# Shaping a minibinder against a DUF4258 protein

The target was a DUF4258 domain-containing protein. Its binding site spanned several strands and the neighbouring helices and loops, mixing basic side chains with aliphatic and aromatic ones.

Target sequence: MKKIEIIPIAKKKSEQRGIWEDWIKETINSPEQVVEGYGGRKVAHRKYILGDKEYLLRVIYEEKEELYVVVTTYRTSQIDRYWREEKDENRI

Starting 63-residue minibinder: SPDATPEEEDELRQLVVDFYMEFEKQGGSSYQGFLDYVLRKAGKNFSRELIEYTVSNFFFDNQ

Computed backbone of the complex, before any changes:
């Protein structure tokens, strides 16, 4: 299992946004989706319930050989905007 | 909200993080100073409206 590092700015912003480090780590280790991000980064998706509402946690990270590096993370209620409706390789 | 695709939003969101780290290294910390910085760096590639939206969300966490 790879180590997870959260860069200082991402840690600061996650704290300001009330995003628990346990949620960030769970999203990286057990994503519901992984989509392509910008510049070779990846975006891990996981849905969470907070205060009777469902949110998408988006964790933007770089994958290294022995390490995940979290660059930023945010929570959004606009799940359908970012949720990938991927037909798997031949339609499920 | 601005007229942008999710992909365009994600590209700028990631760039804004990188730009903020550069901005902080130069001693910058204010919202207006950072907005001006991003407008100079990315104004040719992204609309002013999208830059304002993205920077505001970064600073104030309006999502």

All structures and binding effects here were computed rather than measured, so however plausible, they remain predictions. Each mutant was built on the current lead, the best design so far, and compared with it. Replaced residues always belong to the binder, and their contact partners to the target.

## Helix 1 and the binder's C-terminal end

The first mutant combined Glu11Asp, Arg13Met and Phe58Tyr. In helix 1, Glu11 had rested on Tyr38, while Arg13 had hydrogen-bonded to Tyr74 near the like-charged Arg58. In helix 3, Phe58 had lain against Ile9 and Lys13. Predicted binding was weaker. No reliable bound arrangement emerged, leaving the cause unclear.

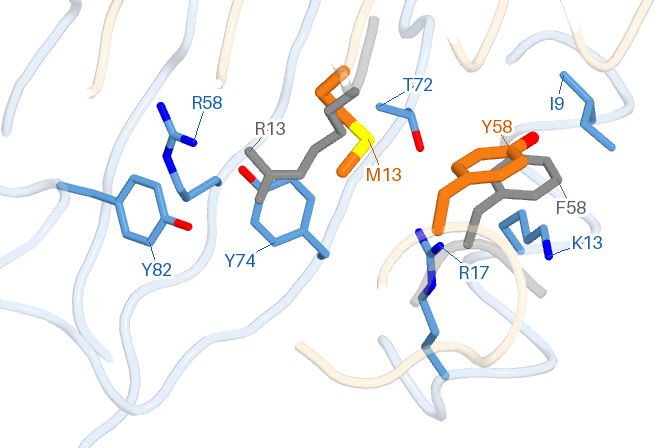
Phe58Tyr and Arg13Met, with old side chains gray, new ones orange, and target residues including Ile9, Lys13, Arg58 and Tyr74 blue. Each close-up shows one of several predicted models, with close polar atoms joined by dashes; a bond that most other predictions lack is treated as absent in the text.

Val17Leu and Gln63Arg altered a helix 1 valine that sat on Thr72 and the terminal glutamine, which grazed Arg75. The result was a predicted loss. The complex was too uncertain to interpret, though crowding at Thr72 or repulsion from Arg75 was conceivable.

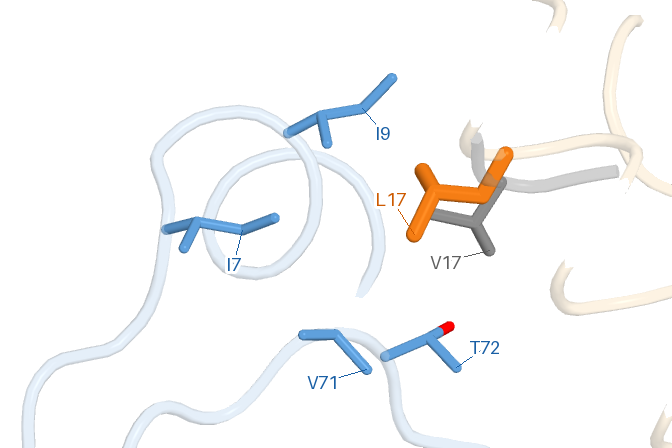
Val17Leu beside target Ile7, Ile9, Val71 and Thr72.

## Helix 1 across the target's strands

Glu11Lys and Gln14Val came next. Both original residues had touched Tyr38, and Gln14 had also reached Arg41 and Ile60. Predicted affinity rose sharply, and this mutant became the current lead. The new residues kept the same partners, while binder Asp61 gained Gln16 and binder Met21 lost Ile7. Compact, nonpolar valine may have suited the surface around Ile60 better than a polar amide, but its contribution was not separated from that of Lys11.

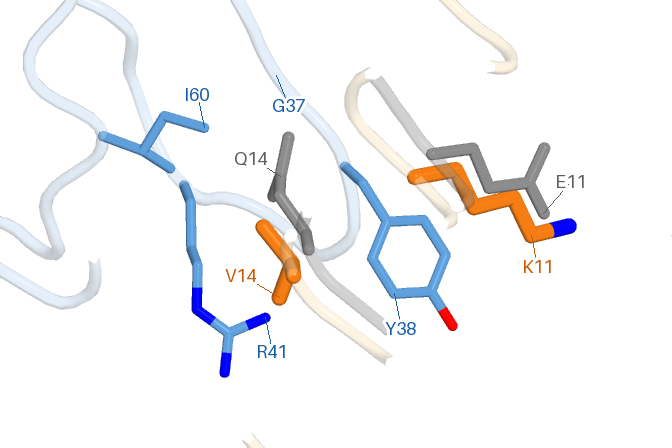
Gln14Val and Glu11Lys with target Tyr38, Arg41 and Ile60.

Arg13Leu, Asp18Glu and Tyr53Asn were then introduced together. Arg13 had bonded to Tyr74 close to Arg58, Asp18 had scarcely reached Arg41, and Tyr53 in helix 3 had lacked a lasting partner. A predicted gain carried all three into the current lead. Leu13 settled on Thr72 and Tyr74, Glu18 formed a salt bridge with Arg41, and Asn53 stayed unengaged. Binder Met21 also regained Ile7, and binder Phe59 added a backbone hydrogen bond to Lys13. Relief of charge repulsion and glutamate's longer reach were both plausible contributors.

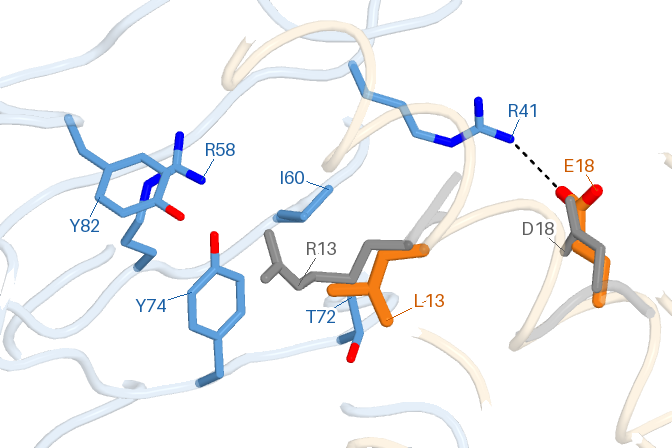
Arg13Leu and Asp18Glu with target Arg41, Arg58, Thr72 and Tyr74.

Glu9Phe was paired with Val14His. Glu9 had made a salt bridge to Arg81 and a hydrogen bond to Tyr82, and Val14 had nestled against Tyr38, Arg41 and Val71. Predicted binding was far weaker, and the binder could not be placed reliably. Phenylalanine cannot supply glutamate's polar bonds, and histidine may have fitted poorly.

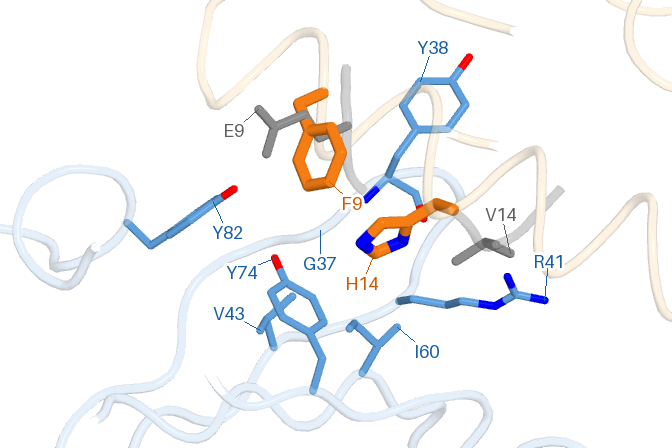
Val14His and Glu9Phe with target Tyr38, Arg41, Ile60 and Tyr82.

Another mutant carried Val14Leu, Phe59Trp and Asp61Gly. Val14 had lain on the strands, Phe59 had made its backbone bond to Lys13, and Asp61 in the tail had formed salt bridges with Lys13 and Arg17. The predicted loss was large. Leu14 added contact with Ile60, but binder Val17 left Thr72, and Trp59 and Gly61 only skimmed the target. Losing the salt bridges probably mattered, and leucine may have displaced helix 1.

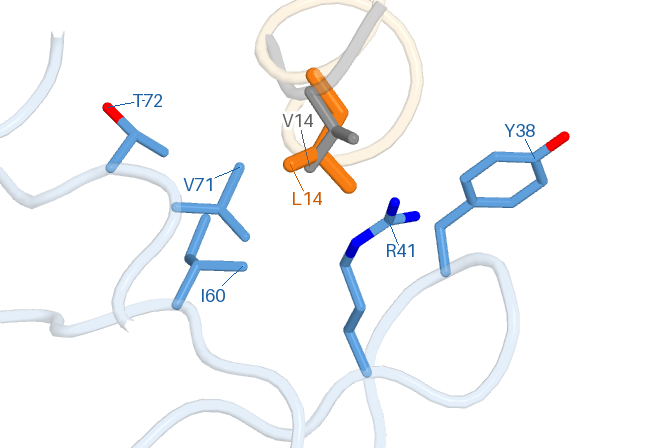
Val14Leu among target Tyr38, Arg41, Ile60, Val71 and Thr72.

## The tail and the helices behind it

Phe34Leu changed a helix 2 residue with no persistent target contact, while Gln63Met changed one that leaned on Tyr74. Predicted binding was stronger, so both joined the current lead. Leu34 remained unengaged, whereas Met63 touched Arg17 as well as Tyr74. Methionine's flexible, nonpolar chain may have suited the aromatic ring and arginine's hydrocarbon stem, though Leu34 could have acted through the binder's fold.

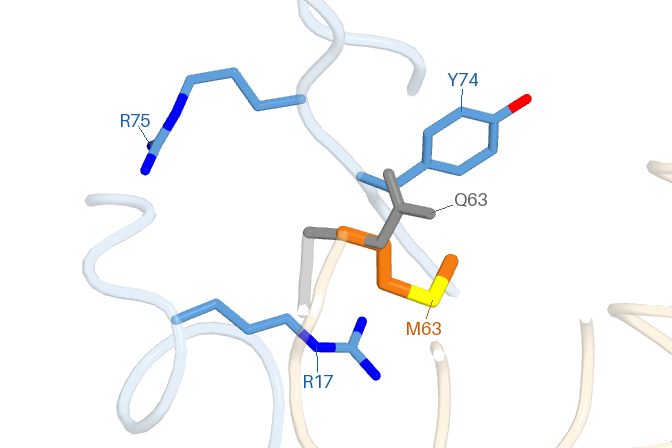
Gln63Met near target Arg17, Tyr74 and Arg75.

Phe58Pro and Asp61Leu followed. Phe58 had covered Ile9 and Lys13 and made backbone hydrogen bonds to Lys13 and Arg17, the same residues that paired with Asp61. Predicted affinity fell steeply. Pro58 merely brushed Arg17, Leu61 found no stable partner, and binder Met21, Phe59 and Met63 each lost contact with a target residue. Proline probably distorted helix 3, while leucine removed a complementary charge.

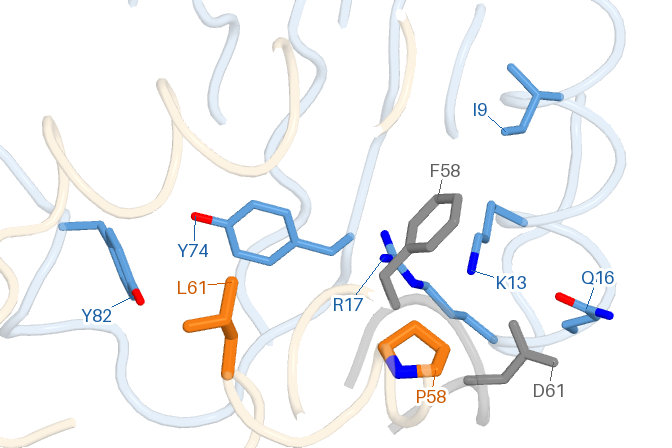
Phe58Pro and Asp61Leu with target Ile9, Lys13, Gln16 and Arg17.

## The surfaces around target Ile60 and Tyr74

Lys11Glu, Val14Gln and Met63Gln restored three starting residues. In the current lead, Lys11 touched Tyr38, Val14 met Arg41, Ile60 and Val71, and Met63 lay against Arg17 and Tyr74. The combination was expected to hurt greatly. Glu11 kept Tyr38, Gln14 hydrogen-bonded to Arg41, and Gln63 made a backbone bond to Arg17, but binder Asp10 lost its bond to Tyr74. The new polar bonds apparently did not repay the lost packing.

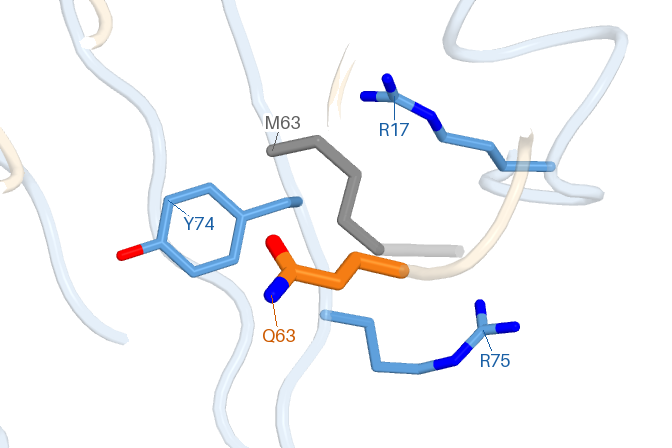
Met63Gln beside target Arg17, Tyr74 and Arg75.

Val14Leu, Asn62Asp and Met63Gln revisited the same valine and methionine contacts and altered a tail asparagine that had no regular partner. A large predicted loss resulted. Leu14 added Tyr38, Asp62 hardly reached Arg75, and Gln63 disengaged. Elsewhere, binder Glu24 paired with Lys12, but Asp10 lost its Tyr74 bond and Met21 lost Ile7. Extra bulk at position 14 may have shifted the helix, although the loosened tail offered another explanation.

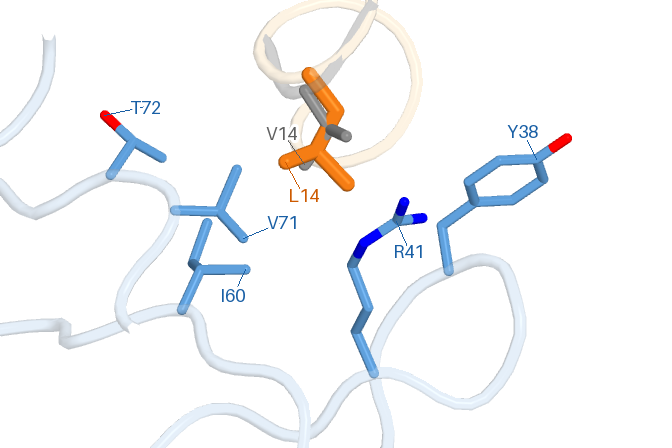
Val14Leu with target Tyr38, Arg41, Ile60 and Val71.

Glu9Trp, Val14Tyr and Phe59Asp replaced the glutamate bonded to Arg81 and Tyr82, the valine over Ile60, and the phenylalanine with a backbone bond to Lys13. Predicted affinity dropped a long way. Without a dependable model of the complex, crowding by the new rings and loss of the salt bridge were only possibilities.

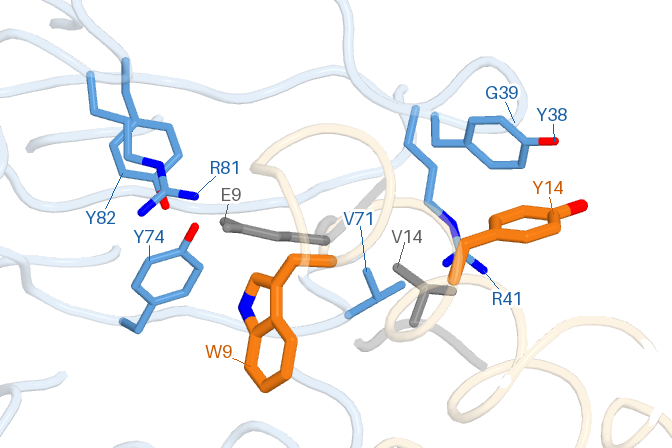
Val14Tyr and Glu9Trp with target Tyr38, Arg41, Arg81 and Tyr82.

## Around target Ile9 and Arg17

Tyr20Glu and Met63Asp put acids where Tyr20, in helix 1, had touched Ile9 and Met63 had touched Arg17 and Tyr74. Predicted binding weakened. Glu20 still met Ile9, but Asp63 only grazed Arg75. Again binder Glu24 gained Lys12, while Asp10 lost its Tyr74 bond and Met21 lost Ile7. Even on this basic target, acids seemed poor substitutes for side chains that provided packing.

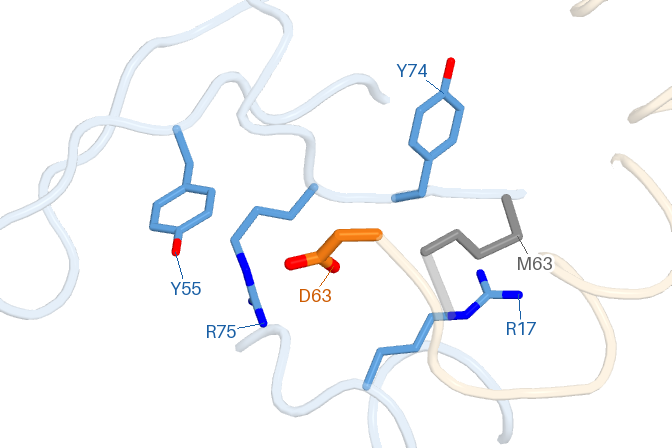
Met63Asp near target Arg17, Tyr74 and Arg75.

Phe58Trp, Phe59Trp and Met63Gln changed the residues along Ile9, Lys13, Arg17 and Tyr74. Together they were expected to hurt. The tryptophans preserved the phenylalanines' contacts, and helix 1 gained some packing, but Gln63 retained only Tyr74 and binder Asp10 lost its hydrogen bond there. Removing methionine may have contributed, though these mixed changes gave no clear explanation.

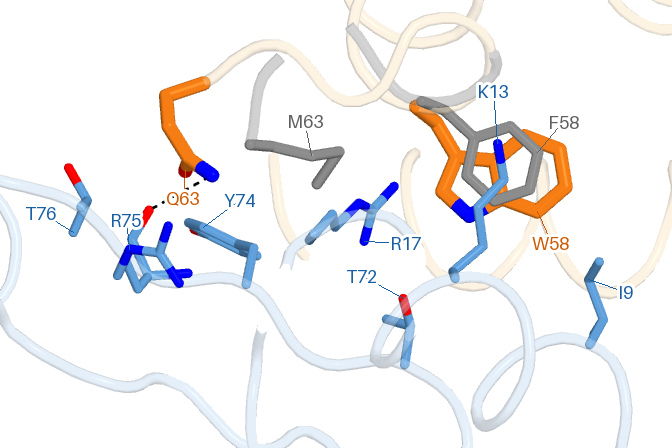
Phe58Trp and Met63Gln with target Ile9, Lys13, Arg17 and Tyr74.

## Around target Tyr38, Arg58 and Thr72

Lys11Val, Leu13Met and Glu24Tyr all lay in helix 1. Lys11 had rested on Tyr38 and Leu13 on Thr72 and Tyr74, while Glu24 had only brushed Lys12. Predicted affinity fell. Val11 kept Tyr38, but Met13 made just a glancing contact with Thr72, and Tyr24 had no steady partner. Branched leucine may have filled this surface better than methionine.

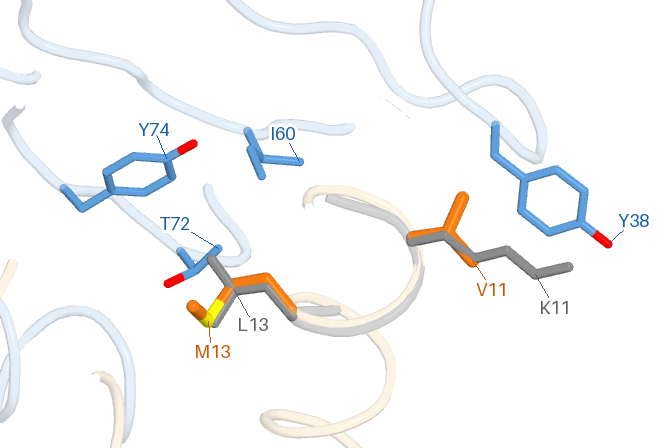
Leu13Met and Lys11Val with target Tyr38, Ile60, Thr72 and Tyr74.

Asp10Tyr was combined with Asp61Asn. Asp10 had formed a salt bridge with Arg58, hydrogen-bonded to Tyr74 and touched Ile60, while Asp61 had paired with Lys13 and Arg17. Predicted binding was much weaker. Tyr10 lay against Gly37, Tyr38, Val43 and Ile60 and bonded to the Tyr38 backbone, while binder Val14 lost Ile60. Asn61 hydrogen-bonded to Lys13, Gln16 and Arg17. These neutral interactions probably could not make up for the missing charge pairs.

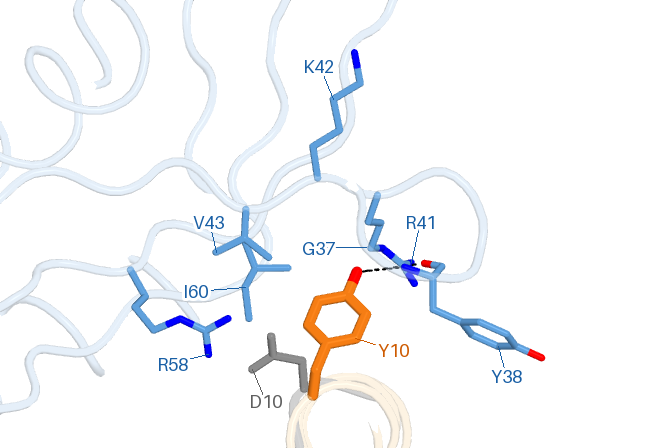
Asp10Tyr among target Gly37, Tyr38, Val43, Arg58 and Ile60.

Leu13Glu and Val17Ala replaced residues that had both covered Thr72, with Leu13 also meeting Tyr74. The pair brought a large predicted loss. Glu13 formed a salt bridge with Arg17 and a hydrogen bond to Thr72, but Ala17 scarcely reached Ile9, and binder Pro6, Val14 and Met21 lost packing. Stripping nonpolar bulk from this face likely unsettled helix 1.

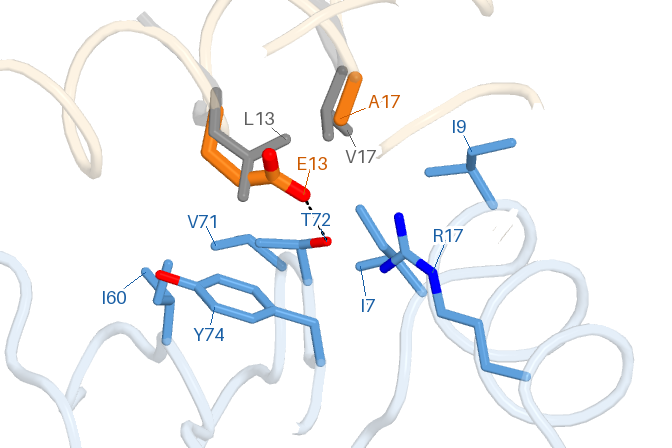
Leu13Glu and Val17Ala with target Ile9, Arg17, Thr72 and Tyr74.

## The whole interface

The best design carried Glu11Lys, Arg13Leu, Gln14Val, Asp18Glu, Phe34Leu, Tyr53Asn and Gln63Met, and its predicted binding was far stronger than the starting design's.

Final sequence: SPDATPEEEDKLLVLVVEFYMEFEKQGGSSYQGLLDYVLRKAGKNFSRELIENTVSNFFFDNM

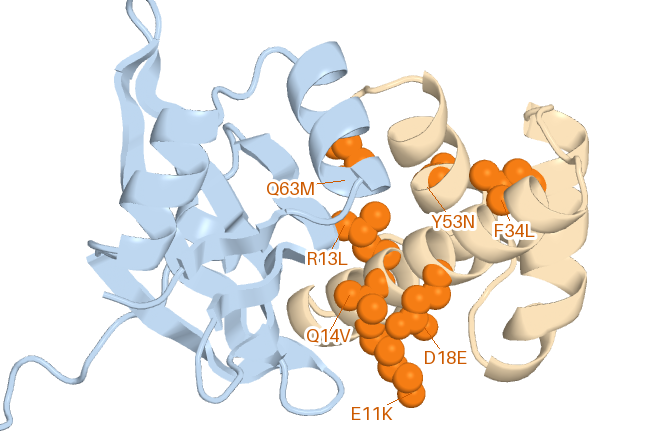
The final complex, with the target pale blue, the binder pale orange, and side chains that differ from the start as orange spheres.

The predictions favored a binder with a nonpolar face on helix 1: Leu13 and Val17 over target Thr72, compact Val14 against Ile60 and Val71, and Tyr20 and Met21 at Ile9. At the binder's other end, they favored Phe58 against Ile9 and Lys13, backbone hydrogen bonds from helix 3, and Met63 against Arg17 and Tyr74. Around this packing, binder acids met specific target bases: Glu9 with Arg81, Asp10 with Arg58, Glu18 with Arg41, and Asp61 with Lys13 and Arg17.

The predictions disfavored mutants with charge at position 13, larger or polar residues at 14, a different size at 17, proline at 58, polar residues at 63, or no acid at 9, 10 or 61. Because replacements always came in groups, each of these preferences remains an inference. New contacts often accompanied weaker predicted binding, so each is best weighed against the packing and salt bridges given up for it.